Target, a CGGC domain-containing protein: MNSKTKIGIIICDRYRRCAGGKCFRAMKSKEGAFSRYTDTELELVGFTSCDGCPGGNIEYAGEEMVRNGAEVIHLATGLVVGYPPCPHINTFKTFLEKRYQLTVVVGTHPIPKKYLDMHTDLGTWENPDWKPLVAPTMSDEATRASYN

Starting binder, an 86-residue minibinder: GDDEFFRFAKEVIKKFSPEEREEFKKMVKYNLKAFERGISDAKIDAVGSLRYFMRDPISKETERELESMSKEEVLRLLEKLEKYLQ

Computed backbone of the complex, before any changes:
């Protein structure tokens, strides 16, 4: 049986010039937050940014992705690994979940080792708001290093 | 270039609260480590973070100038900012 899961990806506008590369590689390899998809093919039905703080594009992005059949929206790893981590990420997740009855996953590709190490040095994960948000992207150390 | 943006950035930084200044220092340190490690997306990350901290006063022209800088110009800018911030 060929099942497909339709997903959308929303990235941080700070990285709007990103070509999506790490997200697409992780999606194909089912790494990071995509490791949850063991027995299904993935179909990307939307890829866009939040369009800048406080995230004015989130409603339009959600509406269009749902119209195209998105079952899960991933809030990309860049929202967590930039400095500062996005202060609006839980607001985006809650809005999309409640408005569209969607599963919203924080994370795409594994957190690159370089960014995990730098945030650890800065004490970022001691803040209880951020540590749970990085968990889906931890993977093992070798995998994190392959995403540097 | 990086000298012109640095002059602009200094004026913005003078108006930072102590908390904003500390967060900006951490961002500069963070991005310098990315350059030191030869990370291919280090320029994109640094430009995005600089745009974030400077967003309220930055004109579209100044934003375009920042986004057009070479990797070497961005690195020089970060080094000047680190020195300025102590």
């Amino acid at each position: 049986m060929n099942s497909k899961t339709k997903i959308g990806i929303i990235i941080c506008d700070r990285y709007r010039r990103c070509a999506g590369g790490k997200c697409f590689r992780a999606m194909k390899s089912k790494e990071g937050a995509f490791s949850r998809y063991t027995d299904t093919e993935l179909e990307l039905v939307g890829f866009t940014s939040c369009d800048g703080c406080p995230g004015g594009n989130i409603e339009y992005a959600g509406e269009e992705m749902v119209r195209n059949g998105a079952e899960v929206i991933h809030l990309a790893t860049g929202l967590v690994v930039g400095y500062p981590p996005c202060p609006h990420i839980n607001t985006f997740k809650t809005f999309l979940e409640k408005r569209y009855q969607l599963t919203v996953v924080v994370g795409t590709h594994p957190i690159p080792k370089k960014y995990l190490d730098m945030h650890t040095d800065l004490g970022t994960w001691e803040n209880p708001d951020w540590k749970p948000l990085v968990a889906p992207t931890m993977s093992d150390e070798a995998t994190r290093a392959s995403y540097n | 270039g990086d000298d012109e943006f640095f002059r602009f950035a200094k004026e913005v930084i003078k108006k930072f609260s102590p908390e904003e200044r500390e967060e900006f220092k951490k961002m500069v340190k963070y991005n310098l480590k990315a350059f030191e490690r030869g990370i291919s997306d280090a320029k994109i990350d640094a430009v995005g973070s600089l745009r974030y901290f400077m967003r309220d006063p930055i004109s579209k022209e100044t934003e375009r100038e920042l986004e057009s800088m070479s990797k070497e110009e961005v690195l020089r800018l970060l080094e000047k900012l680190e020195k300025y911030l102590q």

The target site combines a helical surface (K114, Y115, M118, H119, L122), a loop carrying G82, Y83 and P84, and a largely basic stretch from D13 to R17, with K22 nearby. The binder faces it with helices 2, 3 and 4 and the loop after helix 2. Every structure and outcome here is computed, and none is measured.

Each mutant is compared with the parent, the best design so far. Below, residues belong to the binder unless marked as the target's.

## R51W

Q: What does R51W do in helix 3?

A: It is predicted to be tolerated, and the parent stays. R51 hydrogen-bonds to the target's D13 backbone but sits near the like charge of target R16. Tryptophan gives up both while still touching target R14, so loss and relief may cancel.

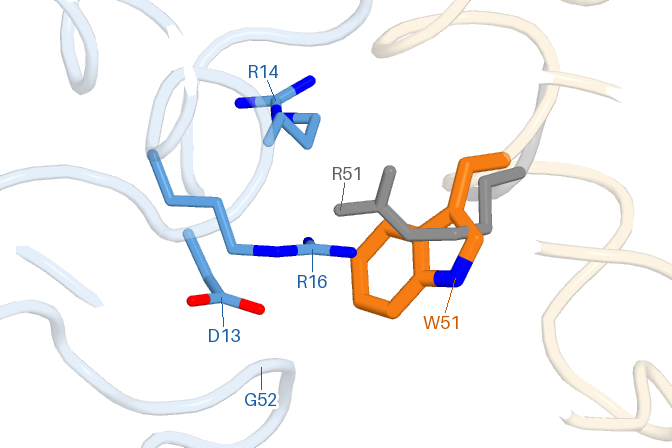
R51W beside target D13, R14 and R16, with the old side chain gray, the new one orange and target residues blue. Throughout, dashed lines are the polar contacts of just the one model drawn; only those that persist from model to model count as bonds in the text.

## A34Y/G48H/F53T

Q: How does A34Y/G48H/F53T fare across helices 2 and 3?

A: It is predicted to bind worse. In the parent, A34 and G48 graze target M118 and R14 respectively, and F53 rests on target P84. The mutant cannot be placed reliably, and no single mutation can be blamed.

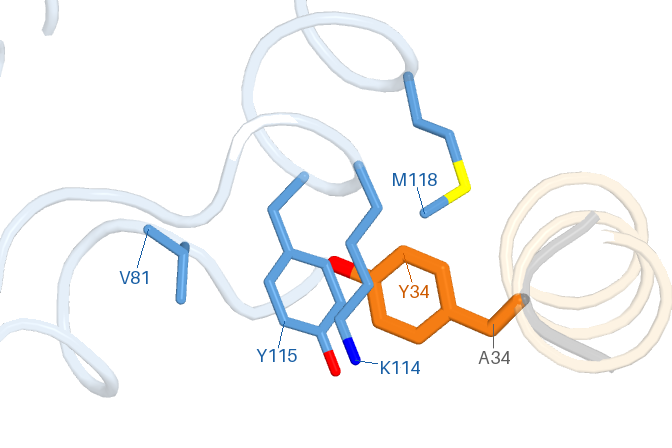
A34Y overlaid on the parent's pose, near target V81, K114, Y115 and M118.

## Y30W

Q: What follows when Y30W enlarges a ring in helix 2?

A: Predicted binding is about unchanged. Y30 hydrogen-bonds to the target's V81 backbone and lies against target Y83, M118, H119 and L122. Tryptophan meets only target M118 and D121, but new contacts from M27 and S49 to target Y83 may compensate.

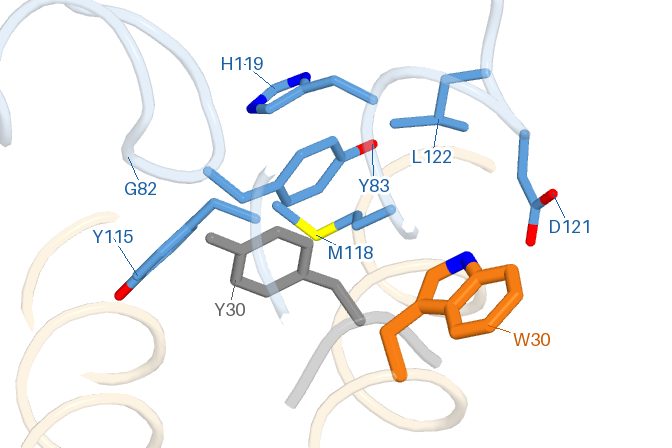
Y30W among target Y83, M118, H119, D121 and L122.

## K26V/R37D/D45Y

Q: What is the effect of K26V/R37D/D45Y?

A: The combination is predicted to be neutral. Position 26 lets go of target Y83, and position 37 remains marginal. Y45 keeps the aspartate's hydrogen bond to target Y115 and adds packing against target Y15 and Y83. Gains may offset losses.

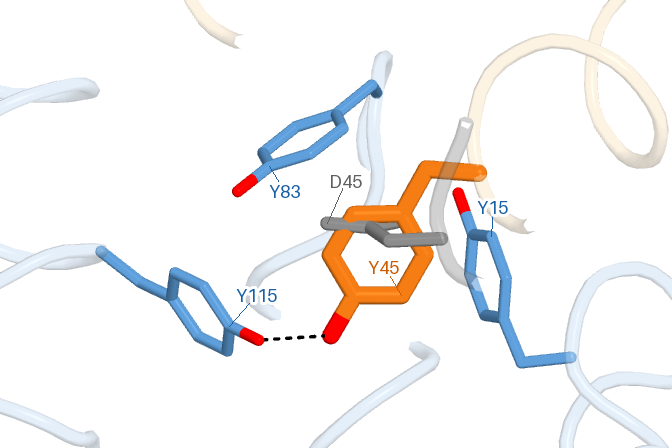
D45Y with target Y15, Y83 and Y115.

## S49Y

Q: How does S49Y in helix 3 compare?

A: The modelled interaction stays about as strong. Where serine makes little contact, tyrosine hydrogen-bonds to target Y15 and leans on target G82 and Y83. However, Y30 and D41 lose hydrogen bonds, suggesting a trade of one set of contacts for another.

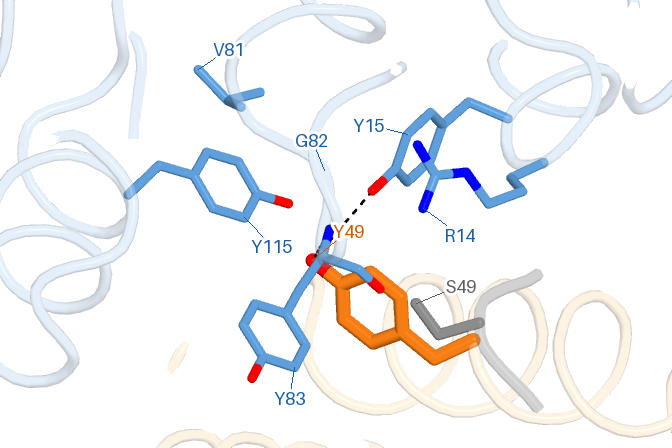
S49Y near target Y15, G82 and Y83.

## Y30F

Q: What happens when Y30F removes the hydroxyl?

A: The mutant is predicted to bind better and becomes the parent. The hydrogen bond to target V81 goes, but the ring keeps its other partners and adds target G82 and Y115. A wholly nonpolar ring probably settles better into this largely hydrophobic pocket.

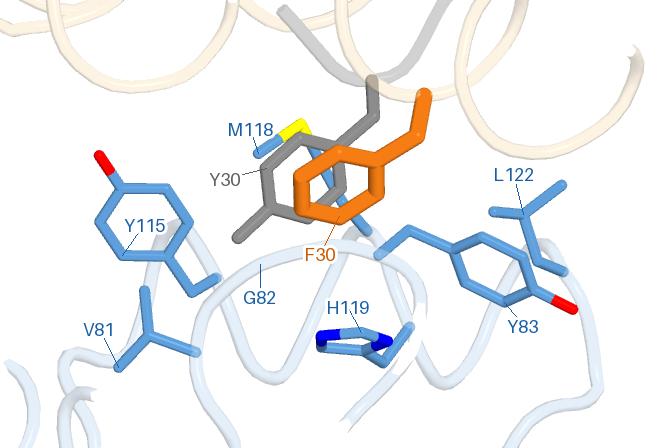
Y30F amid target V81, G82, Y83, Y115, M118, H119 and L122.

## M27E

Q: What does M27E do in helix 2?

A: It is predicted to be damaging. M27 lies against target Y83, and a charge may be unwelcome beside that ring. The mutant's placement is too uncertain to confirm this.

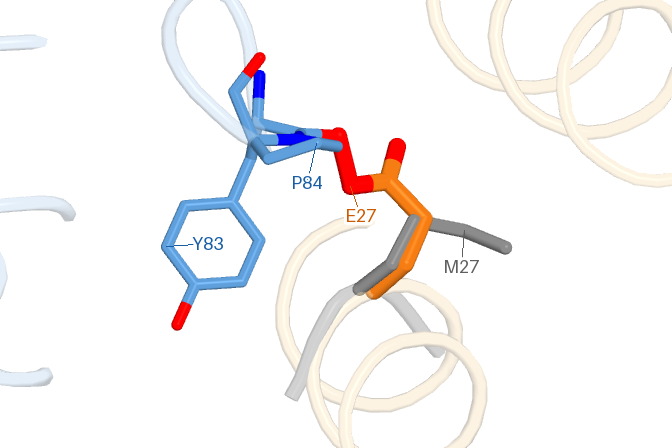
M27E beside target Y83 and P84.

## K33M

Q: How does K33M, further along helix 2, fare?

A: It is expected to enhance affinity greatly and is carried forward. Both side chains touch target M118, so the contacts alone do not explain the gain. Methionine plausibly offers this greasy surface a similar reach without the cost of partly burying a charge.

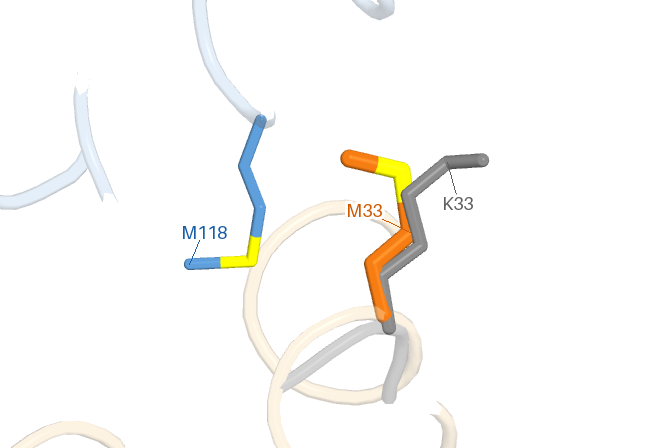
K33M next to target M118.

## A34M

Q: What comes of the neighboring mutation A34M?

A: The modelled interaction gets weaker. Methionine keeps alanine's contact with target M118 and reaches target Y115, but F30 loses target G82 and R51 loses its salt bridge to target D13. The added bulk may shift the binder.

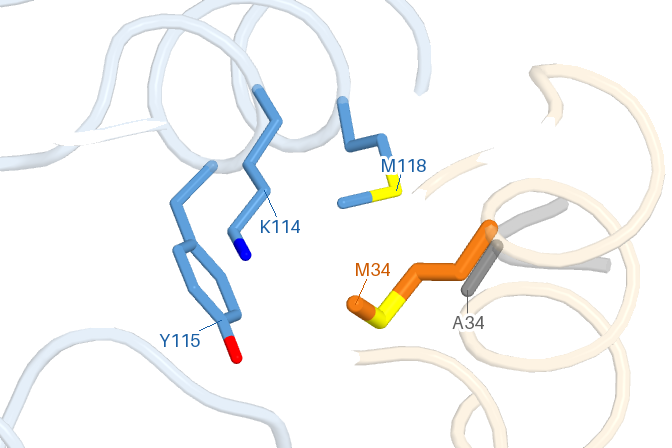
A34M with target K114, Y115 and M118.

## K26M/S40Y/E67Y

Q: How does K26M/S40Y/E67Y compare with the parent?

A: The predicted effect is negative. M26 adds target L122 and T124, while E23 stops packing against target Y83. Loop position 40 has no lasting contact either way. In helix 4, Y67 forfeits the salt bridges to target R16 and R17, a plausible cost that is not tested alone.

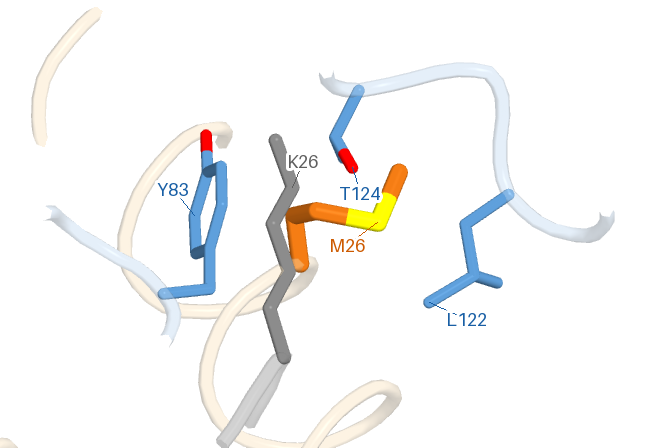
K26M near target Y83, L122 and T124.

## F30M/D41T/Y52R

Q: What results from F30M/D41T/Y52R?

A: It is predicted to bind far worse. M30 leaves the target helix, touching only target Y83 and P84. T41 swaps a salt bridge with target K22 for a hydrogen bond to target Y115. R52 keeps target C53 but loses target R14 and P84. Any of these could contribute.

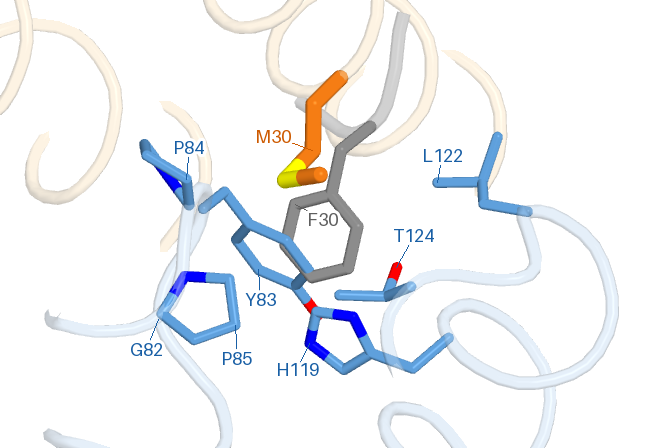
F30M with target G82, Y83, P84, H119 and L122.

## M33I

Q: What does branching the side chain with M33I do?

A: It is expected to reduce affinity. Contact with target M118 persists, leaving the cause unclear. Methionine's longer, flexible chain may fit better, implying that shape matters here as well as hydrophobicity.

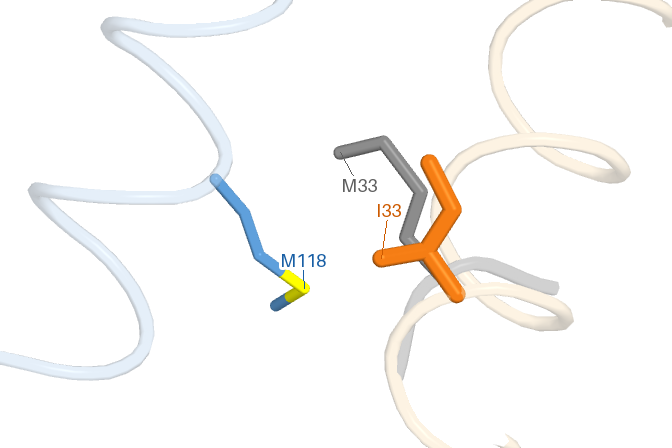
M33I beside target M118.

## F30A

Q: What happens when F30A removes the ring?

A: The modelled interaction gets much weaker. Of the ring's partners, alanine retains only target Y83, and M33 and R37 also come away from target M118. The ring appears both to fill the pocket and to seat its neighbors.

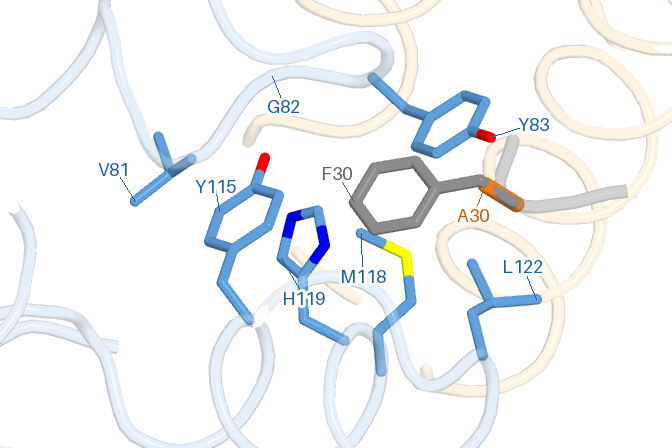
F30A among target G82, Y83, Y115, M118, H119 and L122.

## I39V

Q: How does I39V in the loop fare?

A: It is predicted to be advantageous and joins the parent. Valine touches target K114, Y115 and M118 just as isoleucine does. The contacts reveal no cause, though the smaller side chain may fit more comfortably.

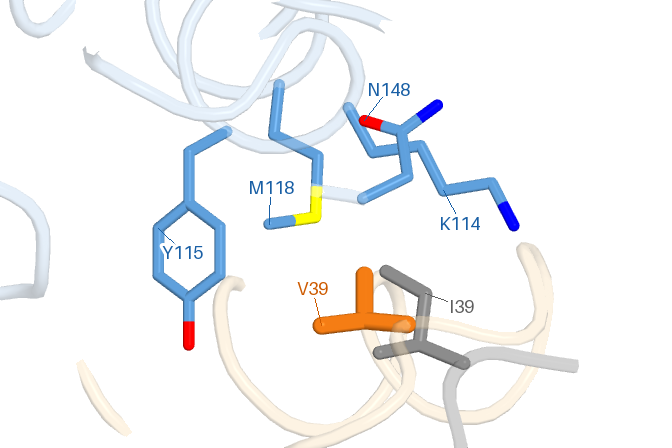
I39V with target K114, Y115, M118 and N148.

## K26F

Q: What is the effect of K26F in helix 2?

A: It is predicted to be severely damaging. Phenylalanine keeps target Y83 and adds target L122 and T124, but E23 loses its hold on target Y83, and the R37 backbone loses its hydrogen bond to target K114. These losses seem to outweigh new contacts here and at D41 and S49.

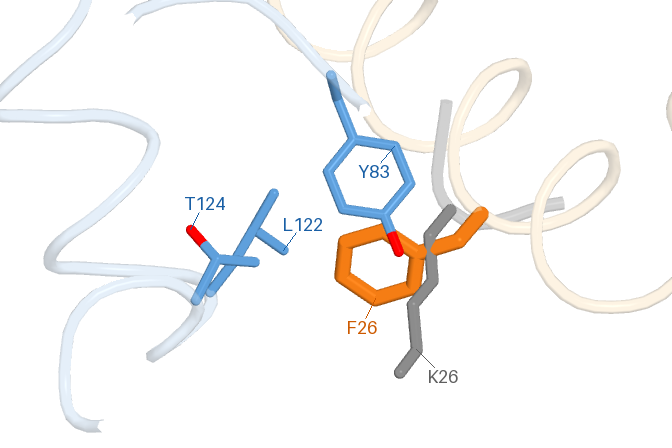
K26F beside target Y83, L122 and T124.

## M27A/R37N/G38D

Q: What does M27A/R37N/G38D do to helix 2 and the loop?

A: The predicted effect is positive, and all three mutations are kept. A27 rests on target Y83, which M27 only brushes in this parent. N37 gives up arginine's contacts with target M118 and D121, while backbone hydrogen bonds from positions 37 and 38 to target K114 persist. S49 gains a hydrogen bond to the target's Y83 backbone. D38 may suit the nearby lysine's charge, but individual contributions are unresolved.

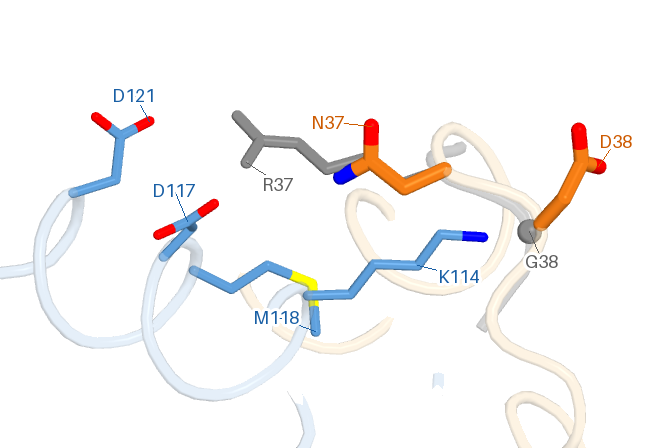
R37N/G38D near target K114, D117, M118 and D121.

## What the target wants

The best design carries M27A/Y30F/K33M/R37N/G38D/I39V and is predicted to bind far better than the start: GDDEFFRFAKEVIKKFSPEEREEFKKAVKFNLMAFENDVSDAKIDAVGSLRYFMRDPISKETERELESMSKEEVLRLLEKLEKYLQ

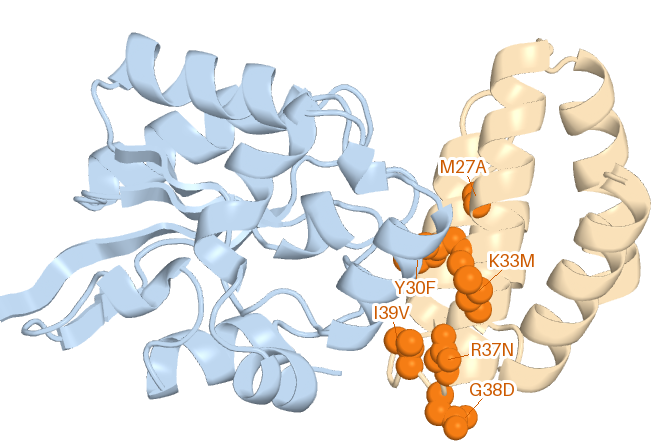
The whole final complex, with the target pale blue, the binder pale orange and side chains that differ from the start as orange spheres.

The predictions favor a nonpolar center: phenylalanine at binder position 30 between target Y83 and the target helix, flexible methionine at 33 against target M118 and L122, small alanine at 34 and compact valine at 39.

Around it, the favored design keeps hydrogen bonds from E23 to target Y83, from D45 to target Y15 and Y115, and from the backbone at 37 and 38 to target K114. Aromatic Y52 and F53 cover target P84. Acidic D41 pairs with target K22, and E67 with target R16 and R17. These roles are less certain, since none is tested by a single mutation.

The predictions argue against removing the ring at 30, isoleucine at 33, glutamate at 27, and extra bulk at 26 or 34. A larger side chain that touches more of the target tends to bring no predicted benefit when established contacts are lost elsewhere.